# Substitutions in a nanobody designed against acylphosphatase

The target is acylphosphatase from Primorskyibacter.

Target sequence: MTRKIARKARVMGQVQGVAFRTWTQAEARKRDLHGWVRNNDDGSVSAMFIGPEDAVEEMLDRLRDGPGAAAVRDIEVEKLPASPDISGFEITG

Starting nanobody (VHH), numbered sequentially along the chain: QVQLVESGGGLVQAGGSLRLSCAASGFTSYIDMMAWYRQAPGKEREWVAAIITGSGETKYADSVKGRFTISRDNAKNTVYLQMNSLKPEDTAVYYCYVAAEYSYWGQGTQVTVSA

The predicted pose of the binder on its target:
Amino acid sequence: MTRKIARKARVMGQVQGVAFRTWTQAEARKRDLHGWVRNNDDGSVSAMFIGPEDAVEEMLDRLRDGPGAAAVRDIEVEKLPASPDISGFEITG
Amino acid sequence: QVQLVESGGGLVQAGGSLRLSCAASGFTSYIDMMAWYRQAPGKEREWVAAIITGSGETKYADSVKGRFTISRDNAKNTVYLQMNSLKPEDTAVYYCYVAAEYSYWGQGTQVTVSA
Repeated sequence: MTRKIARKARVMGQVQGVAFRTWTQAEARKRDLHGWVRNNDDGSVSAMFIGPEDAVEEMLDRLRDGPGAAAVRDIEVEKLPASPDISGFEITG
Repeated sequence: QVQLVESGGGLVQAGGSLRLSCAASGFTSYIDMMAWYRQAPGKEREWVAAIITGSGETKYADSVKGRFTISRDNAKNTVYLQMNSLKPEDTAVYYCYVAAEYSYWGQGTQVTVSA
């Protein structure tokens, strides 16, 4: 039970075409996290996670595993100042 | 090249209004969110207002609700912050933020509200 935080992640590796975005959405929703996830043109996946610190940290740990077909090589995480309390967790592209 | 060009800051008396603009250019990736943050001297940067591209949803920090309005001109890729009923505690450097494949930050524009 901690303060709400926002973390923007960029996930690199074999992470597109492997159901990464739908997996991320499901995992984030399980944790009541808000934000979004999308494919980038360079083959990486970007996501924004907003919620309690414990849940966001757990979600970031889960990203390192990814779904079974994914091969995560690296994750860049940026700490943002408190972000808006937006609705839901959506795939945006 | 990606550029964020902020304008509209300045000195204003309490009760007054200012309109901030941030023109975003050079983006080839989808923009997920455009937002304004601010930082007063000696304080942490804090979120002020955001607009979500897909849903058009706007959100505001409690301290500015009813006084500030964020809007976006999609044709110009420009986000605005209309600030009404300004108070001395609104004094800060206001930063434009764009969430796309990376986080992009403007250089900031000073807003000073005198009593």

All structures and changes in binding described here are computed predictions, not laboratory measurements.

Mutant 1. The first substitution is Glu57 to Asp in the binder's CDR2, where the glutamate hydrogen-bonds to target Ser87 and rests against it. This probably makes no difference to predicted binding, and the starting design is retained. Aspartate keeps the charge but is one carbon shorter and makes no lasting target contact, which suggests that the link to Ser87 is dispensable.

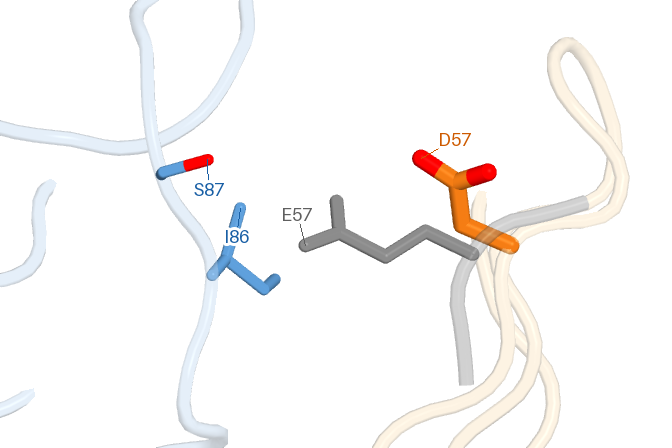
Glu57 to Asp near target Ile86 and Ser87, with the old side chain in gray, the new one in orange and target residues in blue. Throughout, dashed lines are the polar contacts of just the one model drawn; only those that persist from model to model count as bonds in the text.

Mutant 2. Binder Asp32, in CDR1, forms a salt bridge with target Arg38, lies against Trp36 and hydrogen-bonds to Trp36 and Thr92. After Asp32 to Arg, predicted binding deteriorates sharply. The mutant cannot be placed on the target with confidence. A long, positive side chain beside the target's Arg38 plausibly brings both repulsion and crowding.

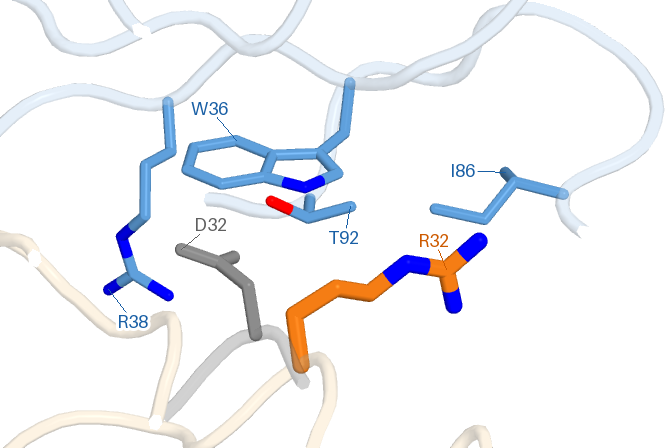
Asp32 to Arg, with target Trp36, Arg38, Ile86 and Thr92.

Mutant 3. Asp32 to Met puts an uncharged side chain in place of the same aspartate, the partner of target Trp36, Arg38 and Thr92. The substitution is worth a look, because it too is predicted to impair binding, though less severely. Again no reliable binding arrangement emerges. Avoiding a positive charge seems insufficient, perhaps because methionine is long and a poor hydrogen-bond partner for Arg38.

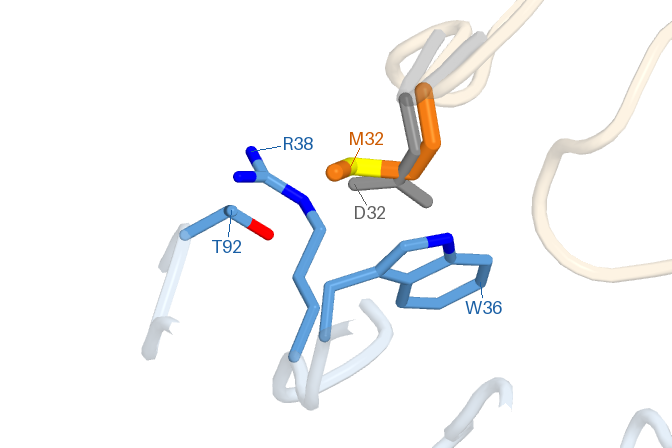
Asp32 to Met, with target Trp36, Arg38 and Thr92.

Mutant 4. Ser103 to Ala removes a hydroxyl in the binder's CDR3 that hydrogen-bonds to target Glu78. This is expected to impair binding. Alanine only grazes the target's Lys8 and Glu78, while binder Ala99 trades its contact with target Trp36 for one with Lys8. The missing hydrogen bond and a small shift of the loop may both contribute.

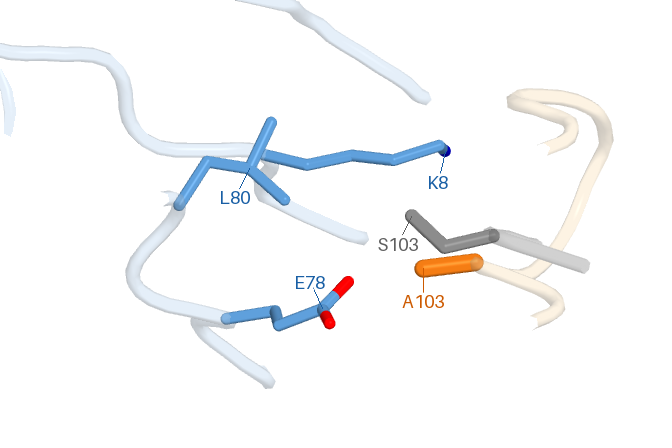
Ser103 to Ala, with target Lys8, Glu78 and Leu80.

Mutant 5. Binder Gly54, in CDR2, has no consistent contact with the target. After Gly54 to Ser, predicted binding improves, and this mutant becomes the best design so far. The serine just brushes target Thr92. Elsewhere, binder Trp47 gains a contact with target Asp85, and binder Lys59 loses one with Pro84. These small changes do not clearly explain the gain, though serine may steady the loop, being less flexible than glycine.

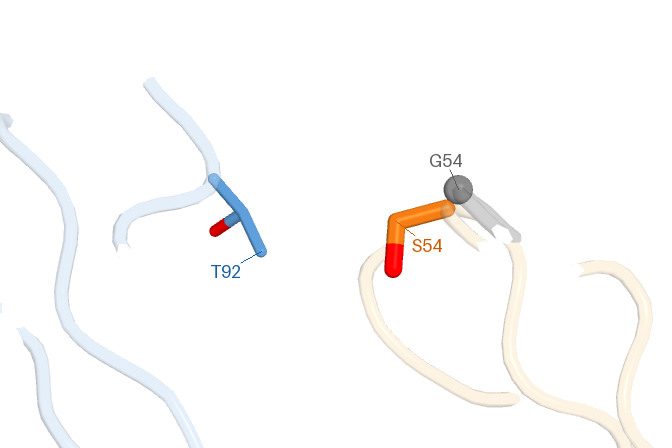
Gly54 to Ser, with target Thr92.

Mutant 6. With Ser54 in place, Glu57 to Tyr replaces the binder glutamate that hydrogen-bonds to target Ser87. The result deserves attention, because binding is predicted to fall steeply. Tyrosine finds no steady partner, and binder Ala99 loses touch with target Trp36. Aspartate gave up the Ser87 bond without penalty, so the ring's bulk or the loss of negative charge is a likelier cause.

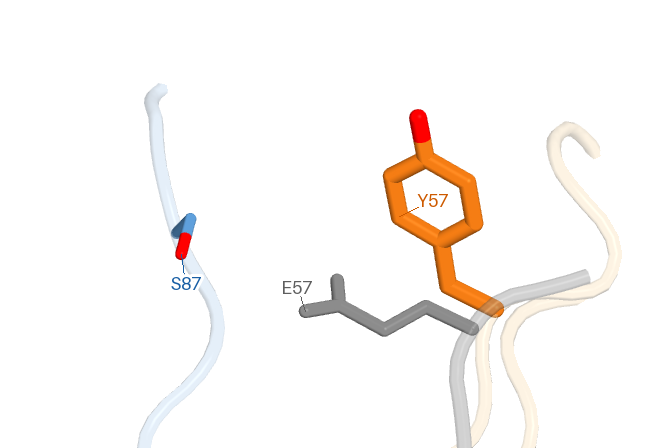
Glu57 to Tyr, with target Ser87.

Mutant 7. Ser103 to Arg exchanges the binder hydroxyl bonded to target Glu78 for a long, positive side chain. This is predicted to impair binding severely. Although arginine could in principle pair with Glu78, the prediction yields no trustworthy complex. The site may be too tight for it, and the target's nearby Lys8 may repel it.

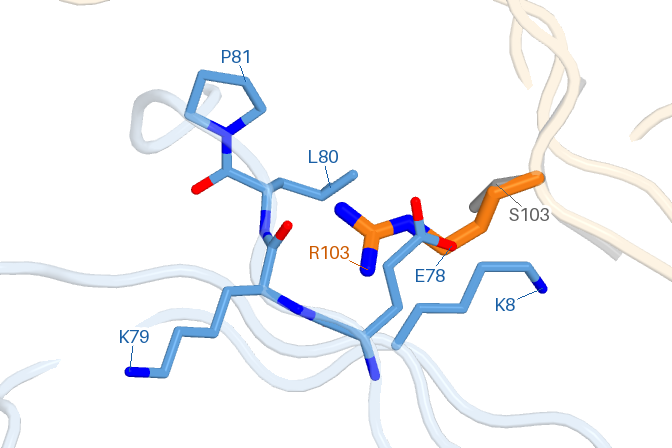
Ser103 to Arg, laid onto the earlier design's pose, with target Lys8, Glu78, Lys79, Leu80 and Pro81.

Mutant 8. Binder Tyr30, in CDR1, leans on target Arg38 and hydrogen-bonds to it through the backbone. After Tyr30 to Gln, modelled binding improves, and the best design so far now carries Gln30 and Ser54. Glutamine keeps the backbone bond and adds a hydrogen bond to the backbone of target Thr92, while binder Ser29 gains one to Arg38. A slimmer, flexible polar side chain appears to suit this spot better than a ring.

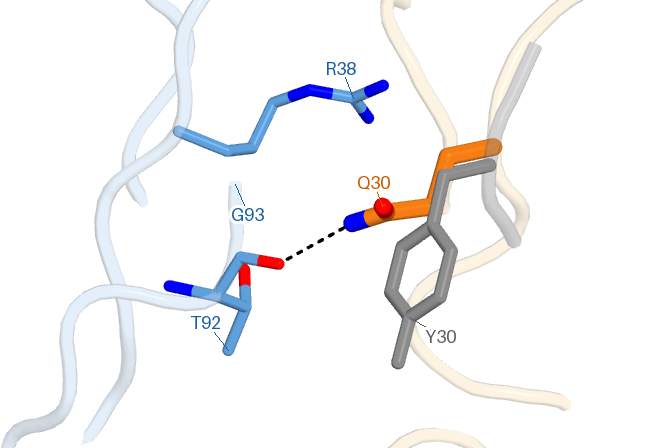
Tyr30 to Gln, with target Arg38, Thr92 and Gly93.

Mutant 9. Tyr97 to Asn removes an aromatic ring at the base of the binder's CDR3 that sits against target Leu80. The substitution is instructive, because it is expected to weaken binding greatly. Asparagine makes no lasting target contact, and the bond from binder Ser29 to target Arg38 disappears. It is probably too short and polar to cover the hydrophobic leucine.

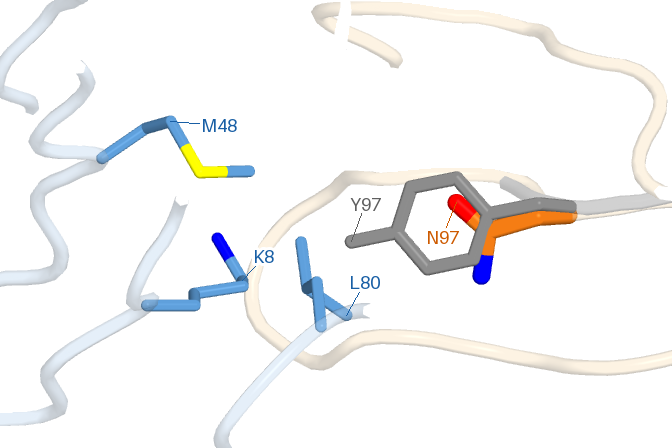
Tyr97 to Asn, with target Lys8, Met48 and Leu80.

Mutant 10. Tyr97 to Arg puts a longer, charged side chain in place of the same binder ring on target Leu80. This is expected to impair binding, though less than asparagine does. Arginine forms a salt bridge with target Glu78 and a hydrogen bond to the backbone of Lys79, but the nanobody now sits differently on the target. The new polar bonds apparently do not make up for the original fit against Leu80.

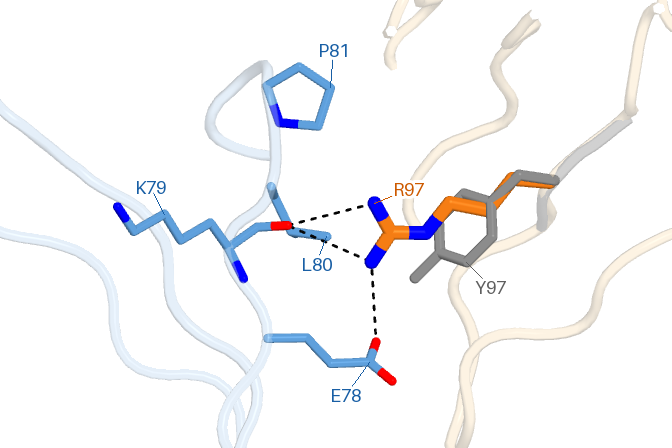
Tyr97 to Arg, with the old binder laid onto the new pose and target Glu78, Lys79, Leu80 and Pro81 drawn.

Mutant 11. Binder Met33, in CDR1, lies against the ring of target Trp36. After Met33 to Asn, predicted binding deteriorates greatly. With no dependable model of the complex, the new contacts are unknown. A short amide is probably a poor replacement for a flexible, nonpolar side chain that can mould itself to tryptophan.

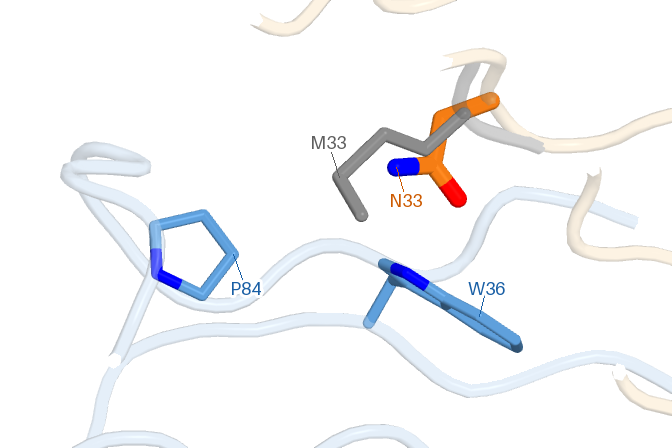
Met33 to Asn, with target Trp36 and Pro84.

Mutant 12. Ser103 to Lys offers target Glu78 an amine in place of the binder's hydrogen-bonding hydroxyl. The substitution merits a look, because it is predicted to damage binding badly. As with arginine, the nanobody's placement becomes uncertain. Excess length, or positive charge near target Lys8, could account for both results.

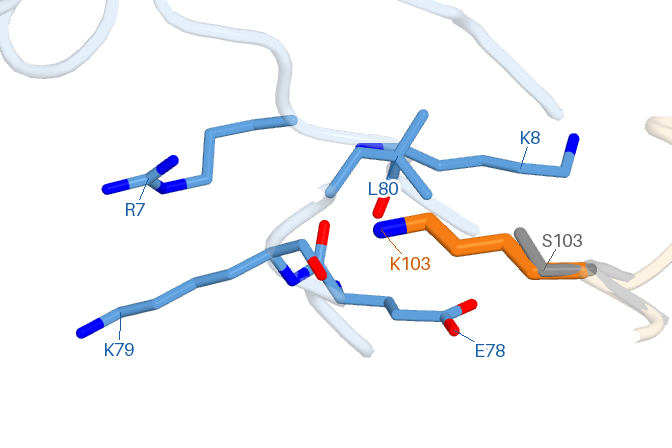
Ser103 to Lys, laid onto the earlier design's pose, with target Arg7, Lys8, Glu78, Lys79 and Leu80.

Mutant 13. Ser103 to Thr adds just a methyl group to the binder side chain that bonds to target Glu78. This is predicted to impair binding by a wide margin. Threonine keeps the hydrogen bond and presses against target Lys8 and Glu78, but binder Ala99 shifts from target Trp36 to Lys8. In CDR1, Ser29 loses its bond to target Arg38 and Asp32 its bond to target Thr92. A hydroxyl alone is not enough, and even a small branch seems to disturb the wider fit.

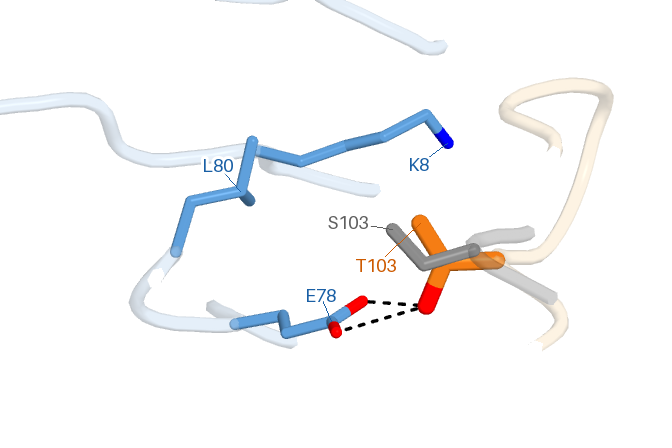
Ser103 to Thr, with target Lys8, Glu78 and Leu80.

Mutant 14. Binder Ala100, in CDR3, hydrogen-bonds through its backbone to target Lys8. After Ala100 to Val, computed binding deteriorates substantially. The backbone bond survives, but binder Ser29, Gln30 and Ala99 lose their respective links to target Arg38, Thr92 and Trp36. The branched valine adds no contact and may displace the neighbouring loops.

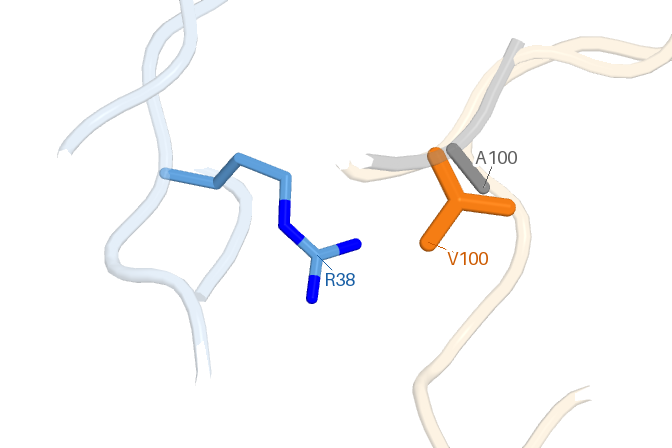
Ala100 to Val, with target Arg38.

Mutant 15. Asp32 to Thr alters the binder residue that now touches target Trp36, forms a salt bridge with Arg38 and hydrogen-bonds to Thr92. The substitution is worth examining, because it is not predicted to move binding, and Asp32 is retained. Threonine hydrogen-bonds to Arg38 and nestles against Trp36 and Thr92. Binder Met33 moves from target Trp36 to Met48, and binder Glu101 gains a backbone bond to target Lys8, while binder Ser29 and Gln30 lose their bonds to Arg38 and Thr92. Taken with arginine and methionine, this suggests that a short polar side chain matters more here than negative charge.

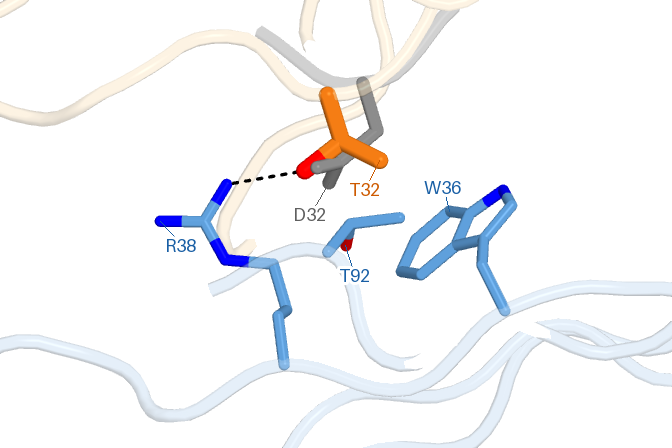
Asp32 to Thr, with target Trp36, Arg38 and Thr92.

Mutant 16. Ala50 to Asn lengthens a side chain in the binder's CDR2 that makes only glancing contact with target Pro84. This is predicted to improve binding greatly, and Asn50 joins Gln30 and Ser54 in the best design so far. Asparagine hydrogen-bonds to the backbone of target Asp85. Binder Met33, Tyr37 and Glu101 gain contacts with target Ile86, Ala82 and Lys8 respectively, while binder Asp32, Lys59 and Glu101 lose theirs with Thr92, Ile86 and Asn40. The amide likely spans a gap that alanine could not, anchoring this target loop.

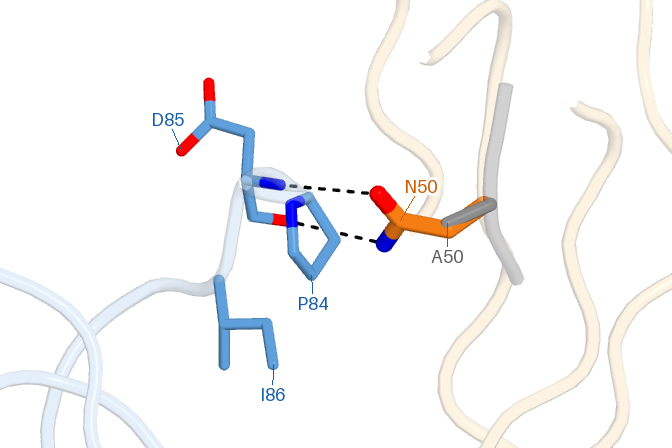
Ala50 to Asn, with target Pro84, Asp85 and Ile86.

Mutant 17. Binder Glu101, in CDR3, uses its backbone to hydrogen-bond to target Lys8 and Ser46. After Glu101 to Ile, predicted binding remains comparable, so the glutamate stays. Isoleucine keeps the Lys8 bond, loses the Ser46 bond and rests against target Arg10 and Asn40. Binder Gln30 settles against target Arg38, while binder Ser29 and Met33 let go of Arg38 and Ile86. Gains and losses seem to cancel, and the charge at this position appears unnecessary.

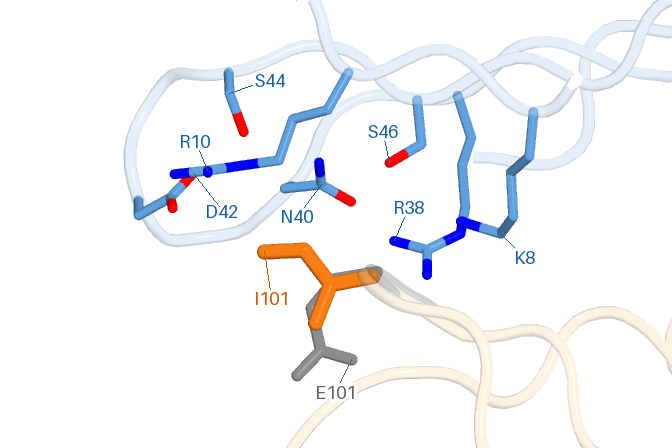
Glu101 to Ile, with target Lys8, Arg10, Arg38, Asn40, Asp42, Ser44 and Ser46.

Mutant 18. Ser103 to His puts a ring where the binder's serine hydrogen-bonds to target Glu78. The substitution is informative, because it is predicted to impair binding heavily. Histidine touches target Lys8, Glu78 and Leu80, and binder Gln30 comes to rest on target Arg38, but the hydrogen bond to Glu78 is gone. The added contact apparently cannot compensate at a site that seems to need both a hydroxyl and very little bulk.

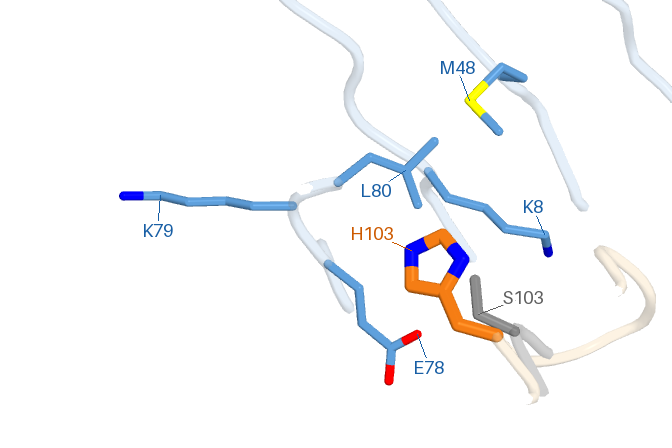
Ser103 to His, with target Lys8, Met48, Glu78, Lys79 and Leu80.

The best design overall is mutant 16, which combines Tyr30 to Gln, Ala50 to Asn and Gly54 to Ser. It is predicted to bind far better than the starting nanobody, with a confidently modelled interface.

Final sequence: QVQLVESGGGLVQAGGSLRLSCAASGFTSQIDMMAWYRQAPGKEREWVANIITSSGETKYADSVKGRFTISRDNAKNTVYLQMNSLKPEDTAVYYCYVAAEYSYWGQGTQVTVSA

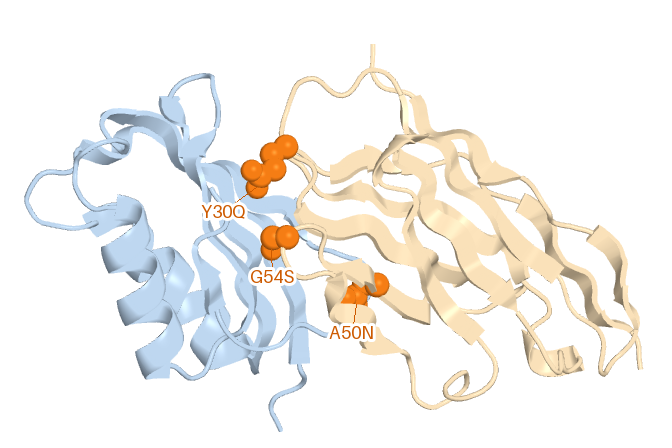
The whole final complex, with the target in pale blue, the binder in pale orange and the side chains that differ from the start as orange spheres.

Against this target, the predictions favor nonpolar cover for its hydrophobic residues: binder Met33 on target Trp36, Pro84 and Ile86, and binder Tyr97 on target Leu80. The binder's framework residues Tyr37, Arg45, Trp47 and Trp105 also line the target loop from Pro81 to Asp85, although none was varied.

They also favor neutral polar side chains that reach the target's backbone, above all binder Asn50 to Asp85, and also binder Gln30 to Thr92. Binder position 32 does best with a short polar partner for target Arg38, either aspartate or threonine. At binder position 103, serine bonded to target Glu78 outperforms every replacement tried. Serine is also preferred to glycine at 54, for reasons the contacts leave open, while 57 accepts either acidic residue and 101 accepts isoleucine.

The binder changes that the predictions disfavor are long side chains at 32, extra bulk at 100 or 103, loss of the hydroxyl at 103, tyrosine at 57, and polar replacements for Met33 or Tyr97. A new salt bridge or extra contact tends not to help when it costs an existing hydrogen bond or unsettles the rest of the interface.